The target is a serralysin-like metalloprotease from an unclassified Synechococcus, possibly a single domain of it, with this sequence: MKLLRALSCFLIFSSALSLSSFSRSVMAQVEPIEKINGKNLPGLIKGLRDKKTLIDDIRHDGQRVLAARGTRLPGTRTPIHVHDYSGLTCVISGQITDFIEGKKDRIYGAGDCYFMPAGTPISAANLGSEPVILVDIFVLPPGEAPMKVIDSELSK

The site lies mostly on beta strands and mixes nonpolar side chains with charged ones. The starting design is a 64-residue minibinder: MKPVTEEEIDKIKNKEETQKLVRRFMFNFLENGKSKDPKEKSKQADQLVRLVQKFAKYFKEEEK

The predicted pose of the binder on its target:
């Protein structure tokens, strides 16, 4: 009985044999995270308000182009997420603070567009006092999600 | 504002030109986003992809 190392985590499953191995195999995805660049992020996780799809079209090369307008309220942020396919955000009014793992924080204002890299944990926050109007733009295969949430606040 | 042309997108050579052209595209795009013309939206989608590609090319150098 090697329970000494496993302790009691095995108790919660009871169906000892298959659960551990099967669960690990099925659940092998991205580990949830709570920090970018070793720091907790400011802002309350909230979705965009007043969302409107501007373009959702399949190009001749089979790629989907998705462009959507939205409003980010002051004091709010996206969950930490990754994009499997890079994209672009254009700020129409207000300011966005962009948190990117491995890079300095950047602030973008009205008239700025910024790159959303593929494969890197990111979060975007409105840390100002005014609503932000923005357009998110993705080019991705049809049926693929534009982002994948990895924020530990939302994976529970 | 005037529609963005293929020639203008082809001539982009730095991030400042990219920003200016994307800003004009976005202004027209937001106004035209109320349109129901699928052919106009399809053309804008193609131009948008090219602008994203230019953005990726010229803005990746901002990584540190």
């Amino acid at each position: 009985m090697k329970l000494l190392r496993a302790l009691s985590c095995f108790l919660i499953f009871s169906s000892a044999l298959s659960l551990s191995s099967f669960s690990r195999s099925v659940m092998a995805q991205v580990e949830p995270i709570e920090k970018i660049n070793g720091k907790n992020l400011p802002g309350l996780i909230k979705g965009l308000r007043d969302k409107k799809t501007l373009i959702d079209d399949i190009r001749h090369d089979g790629q989907r182009v998705l462009a959507a307008r939205g409003t980010r309220l002051p004091g709010t942020r996206t969950p930490i997420h990754v994009h499997d396919y890079s994209g672009l955000t254009c700020v129409i009014s207000g300011q966005i603070t962009d948190f990117i793992e491995g890079k300095k924080d950047r602030i973008y204002g009205a008239g700025d567009c910024y790159f959303m890299p593929a494969g890197t944990p990111i979060s975007a926050a409105n840390l100002g006092s005014e609503p932000v109007i923005l357009v998110d733009i993705f080019v991705l295969p049809p049926g693929e999600a534009p982002m994948k949430v990895i924020d530990s606040e939302l994976s529970k | 504002m005037k529609p963005v042309t293929e020639e203008e997108i082809d001539k982009i050579k730095n991030k400042e030109e990219t920003q200016k052209l994307v800003r004009r595209f976005m202004f027209n795009f937001l106004e035209n986003g109320k349109s129901k013309d699928p052919k106009e939206k399809s053309k804008q989608a193609d131009q948008l992809v090219r602008l994203v590609q230019k953005f990726a090319k010229y803005f990746k150098e901002e990584e540190k």

The binder's second helix lies along target Leu54, Ile55, Cys90, Ile92 and Cys113, while its third runs past target Arg59, Val65, Leu88 and Phe115. All structures and effects on binding described here are computed, not measured in a laboratory.

Trial 1 makes R23M in the second helix, and the variant is predicted to be strongly affinity-enhancing relative to the start. Arginine touches only target Gly111, whereas methionine also reaches Cys90 and Ile92. A flexible, uncharged side chain probably suits this nonpolar patch better. R23M is carried forward.

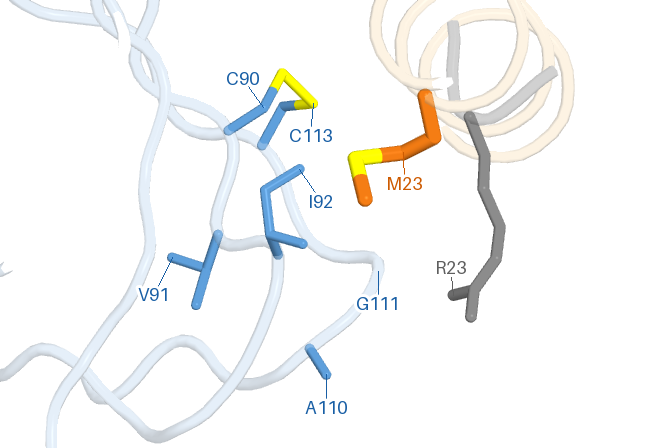
R23M, with the old side chain in gray, the new in orange, and target residues including Cys90, Ile92 and Gly111 in blue. In every panel, a dashed line is a polar contact in that particular model; the text follows the consensus of the predictions, so the two can differ.

In trial 2, Q19K in the same helix appears highly detrimental to predicted binding. Glutamine rests against target Asp112 and Cys113 and hydrogen-bonds to the Cys113 backbone. Lysine trades this for a salt bridge with Asp112, apparently a poor exchange. Binder Gln19 stays.

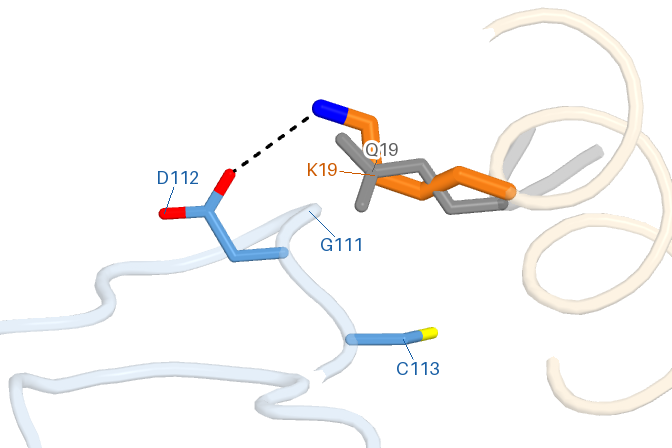
Q19K beside target Gly111, Asp112 and Cys113.

Carrying M23S, the modelled complex in trial 3 appears far less stable than that of the best design so far. Serine hydrogen-bonds to the backbone of target Gly111 but gives up Cys90 and Ile92. Arginine also misses those residues, which suggests that nonpolar contact is what counts here. Methionine is retained.

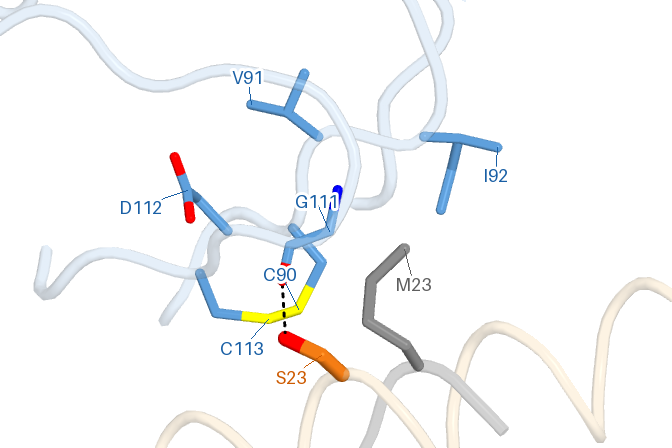
M23S with target Cys90, Ile92 and Gly111.

Trial 4 combines K41R, L48F and F59M in the third helix, and as a result predicted affinity decreases sharply. Beforehand, binder Lys41 pairs with target Asp57, binder Leu48 meets target Ile137, and binder Phe59 lies against target Tyr114 and Phe115. The variant cannot be placed reliably on the target, so no single substitution can be blamed. All are dropped.

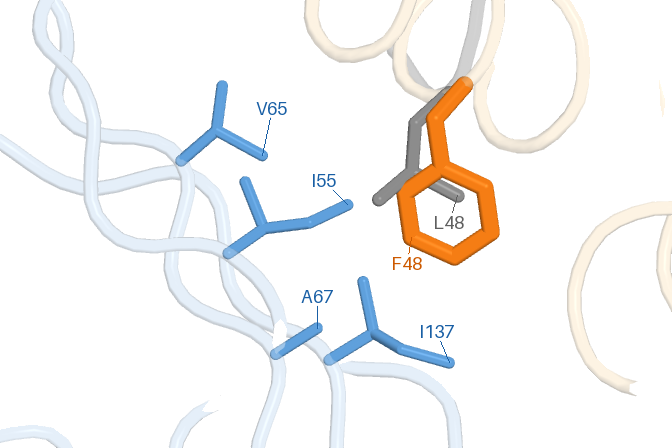
L48F among target Ile55, Val65, Ala67 and Ile137.

In the F25W variant of trial 5, the computed interaction with the target is weakened. Either ring at this second-helix position touches target Ile55, and binder Met26 even gains contact with target Cys90, so the contacts do not explain the decline. Phenylalanine stays.

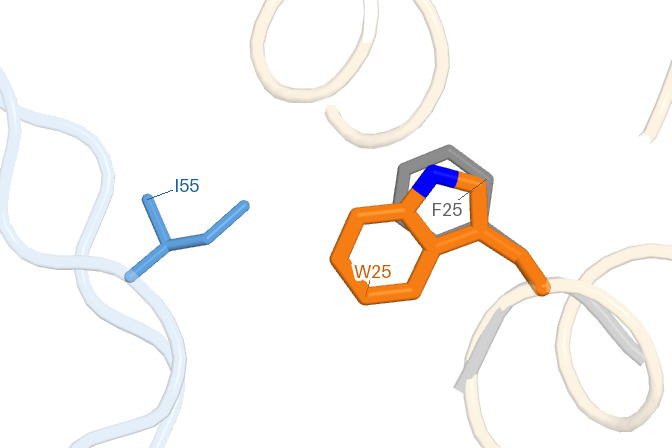
F25W next to target Ile55.

Trial 6 makes A45I in the third helix, a variant predicted to be affinity-enhancing. Alanine only grazes target Arg59 and Val65, while isoleucine settles against both and extends to Ile55. The larger branched side chain plausibly fills space that alanine leaves empty. A45I joins R23M in the best design so far.

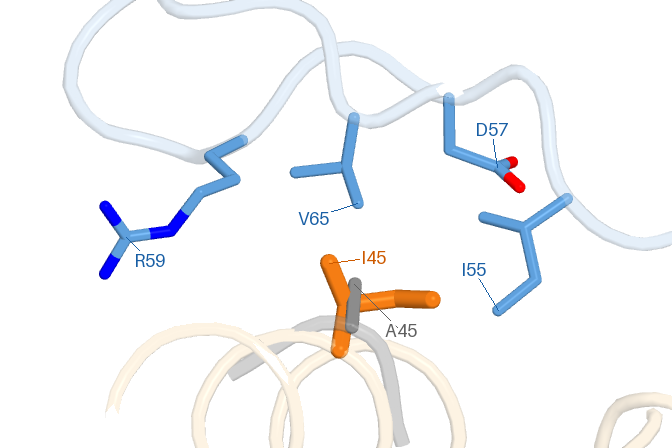
A45I with target Ile55, Asp57, Arg59 and Val65.

In trial 7, V22F in the second helix appears detrimental to modelled binding. Valine contacts target Cys90 and Cys113; phenylalanine keeps Cys90, leaves Cys113 and reaches Leu88 and Ile137. Binder Met26 meanwhile loses target Ile137, so the ring may be crowding its neighbor. Valine is kept.

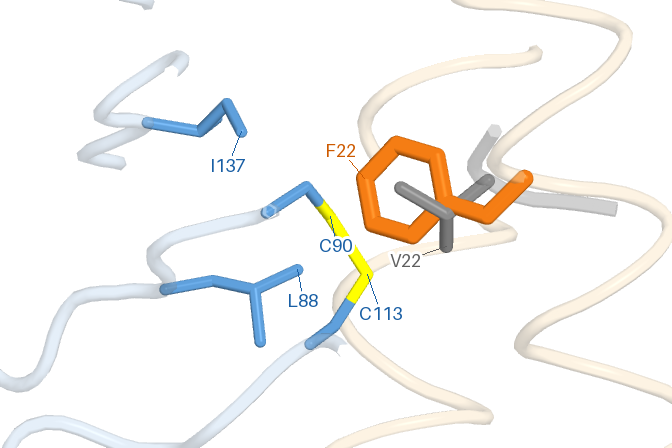
V22F among target Leu88, Cys90, Cys113 and Ile137.

Trial 8 repeats Q19K, now alongside A45I, and the modelled complex appears less stable than that of the best design so far. A salt bridge to target Asp112 again replaces the hydrogen bond to the Cys113 backbone, supporting the inference that the snug backbone contact is worth more. The substitution is discarded.

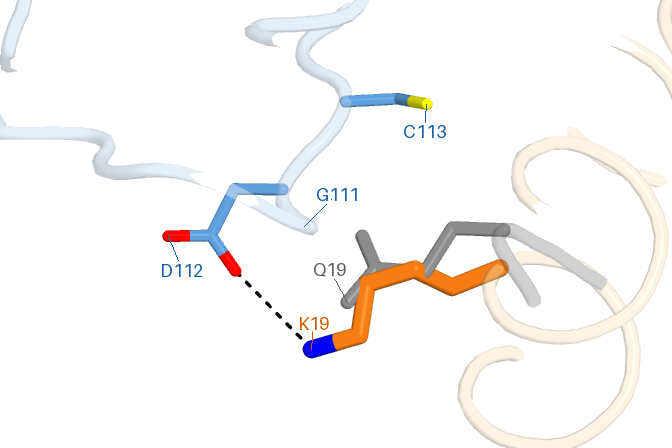
Q19K with target Gly111, Asp112 and Cys113.

As a result of F29L in trial 9, predicted affinity increases. Both side chains reach from the second helix to target Leu54 and Ile55, but with leucine the adjacent binder Leu30 gains contact with target Ile92 and Val135. The smaller residue may let the helix seat better, although those gains also occur in trials 7 and 8 and cannot be the whole explanation. F29L is carried forward.

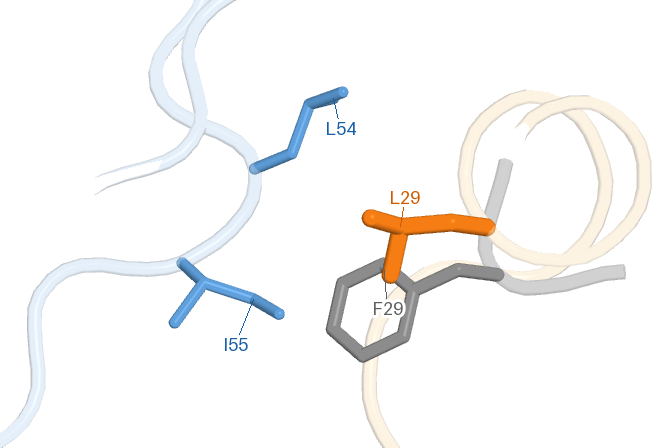
F29L beside target Leu54 and Ile55.

In the trial 10 variant, with Q19Y, M23N and L29Q, the predicted interaction is greatly weakened. The substitutions remove the glutamine that hydrogen-bonds to the backbone of target Gly111 and Cys113, and make two nonpolar contact positions polar. No dependable bound arrangement emerges, and their separate effects are unknown. None is kept.

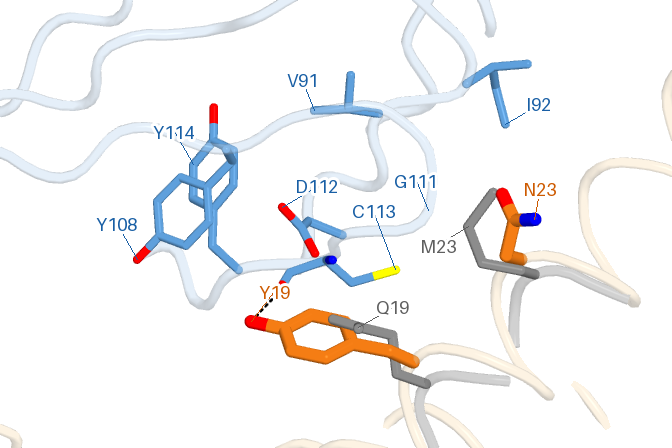
M23N and Q19Y with target Ile92, Gly111, Asp112 and Cys113.

Trial 11 brings together M26L, K34L and F59Q, and the variant is predicted to be affinity-enhancing. At binder position 26, leucine keeps methionine's contacts with target Val135 and Ile137 and adds Cys90. In the binder's loop, position 34 exchanges a salt bridge with target Asp57 for nonpolar contact with Ile55. Binder Gln59 merely brushes target Arg106 and Phe115, where phenylalanine lay against Tyr114 and Phe115. Credit cannot be divided, and all three go forward.

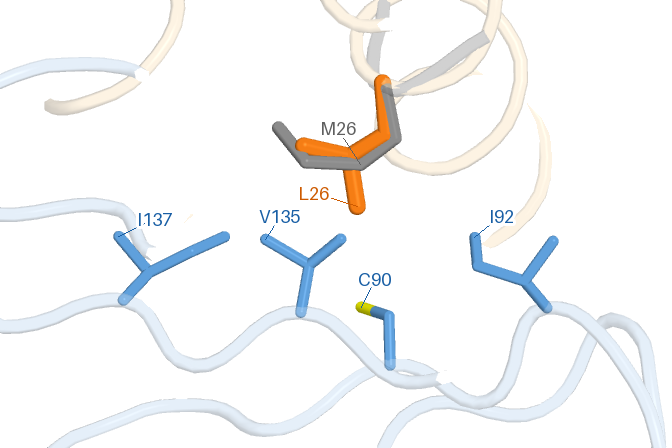
M26L among target Cys90, Ile92, Val135 and Ile137.

In trial 12, L29E appears detrimental to predicted binding. Glutamate still touches target Leu54 but loses Ile55, and a carboxylate is probably costly to hold against these hydrophobic side chains. Leucine stays.

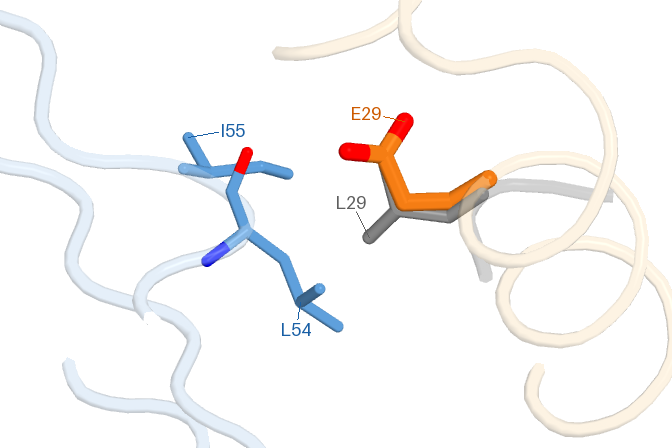
L29E next to target Leu54 and Ile55.

Carrying F27V, the modelled complex in trial 13 appears about as stable as that of the best design so far. Phenylalanine reaches from the second helix to target Ile92, while valine makes no lasting contact. That interaction seems dispensable, perhaps because binder Met23 and Leu30 also cover target Ile92. The substitution is not adopted.

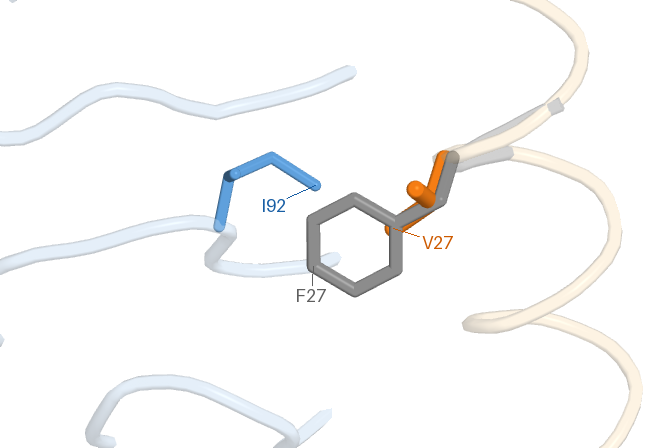
F27V with target Ile92.

With V22L in trial 14, predicted affinity holds. Valine and leucine both contact target Leu88 and Cys113 in this background. The position seems to accept a somewhat larger aliphatic group more readily than the ring of trial 7. Valine remains.

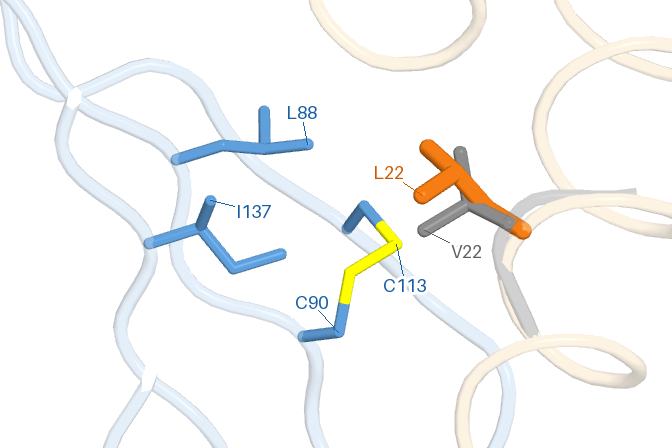
V22L among target Leu88, Cys90, Cys113 and Ile137.

In the I45Y variant of trial 15, the computed interaction is preserved. Tyrosine keeps contact with target Ile55 and Asp57 and hydrogen-bonds to the latter, but leaves Arg59 and Val65. The salt bridge from binder Lys41 to target Asp57 also disappears, so gains and losses may cancel. Isoleucine is retained.

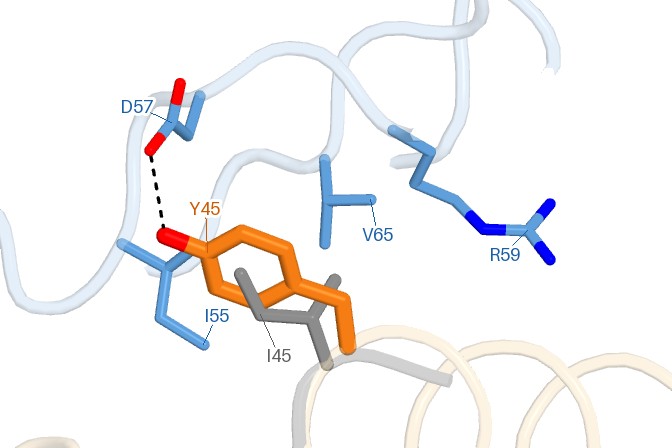
I45Y with target Ile55, Asp57, Arg59 and Val65.

Trial 16 combines Q19E, L34F and E63D in a variant predicted to be affinity-preserving. Binder Glu19 sits near the like charge of target Asp112 but, unlike lysine, keeps the hydrogen bond to the Cys113 backbone. Binder Phe34 adds target Leu54 to the Ile55 contact, and binder Asp63 maintains the salt bridge with target Lys103. Opposing effects could be hidden in the group, which is not carried forward.

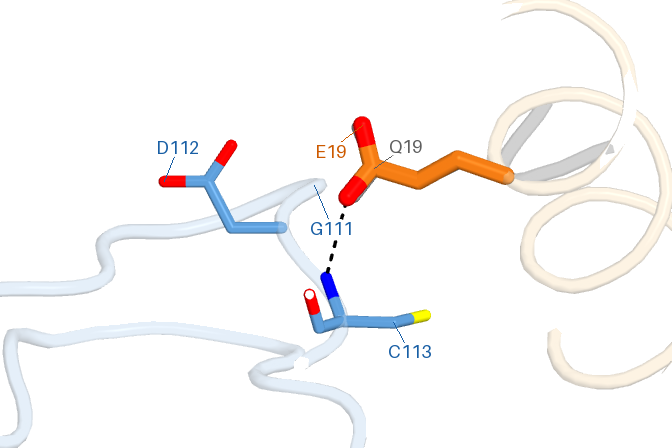
Q19E beside target Gly111, Asp112 and Cys113.

The best design overall carries R23M, M26L, F29L, K34L, A45I and F59Q, and is predicted to bind far better than the start, with a confidently modelled interface: MKPVTEEEIDKIKNKEETQKLVMRFLFNLLENGLSKDPKEKSKQIDQLVRLVQKFAKYQKEEEK

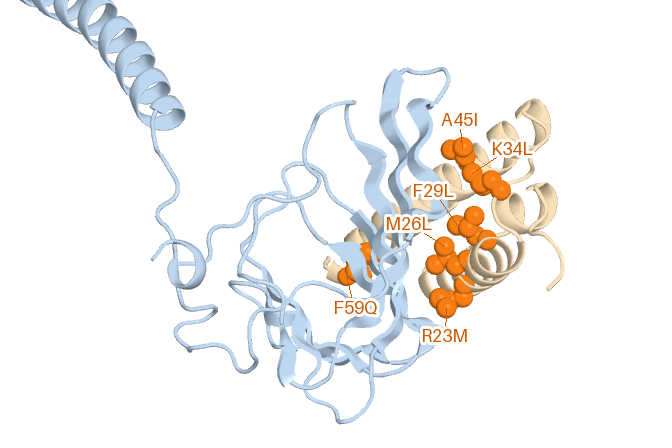
The final complex, with the target in pale blue, the binder in pale orange, and side chains that differ from the start as orange spheres.

Against this target, the predictions favor a largely aliphatic binder face. They prefer methionine at position 23 against target Cys90 and Ile92, leucine at 29 against target Leu54 and Ile55, and something larger than alanine at 45, where isoleucine and tyrosine fare alike. Position 22 takes valine or leucine, and leucines at 26 and 34 are supported only as a group with Gln59. Binder Leu30, Leu48, Val49, Val52 and Phe55 extend the nonpolar face, though none is varied alone, while the ring at 27 appears optional.

Among polar contacts, the predictions favor glutamine at binder position 19, hydrogen-bonded to the target backbone. Binder Lys41, Asp46 and Glu63 pair with target Asp57, Arg59 and Lys103 respectively, but their individual worth is untested. The predictions disfavor lysine at 19, arginine or serine at 23, glutamate at 29, phenylalanine at 22 and tryptophan at 25.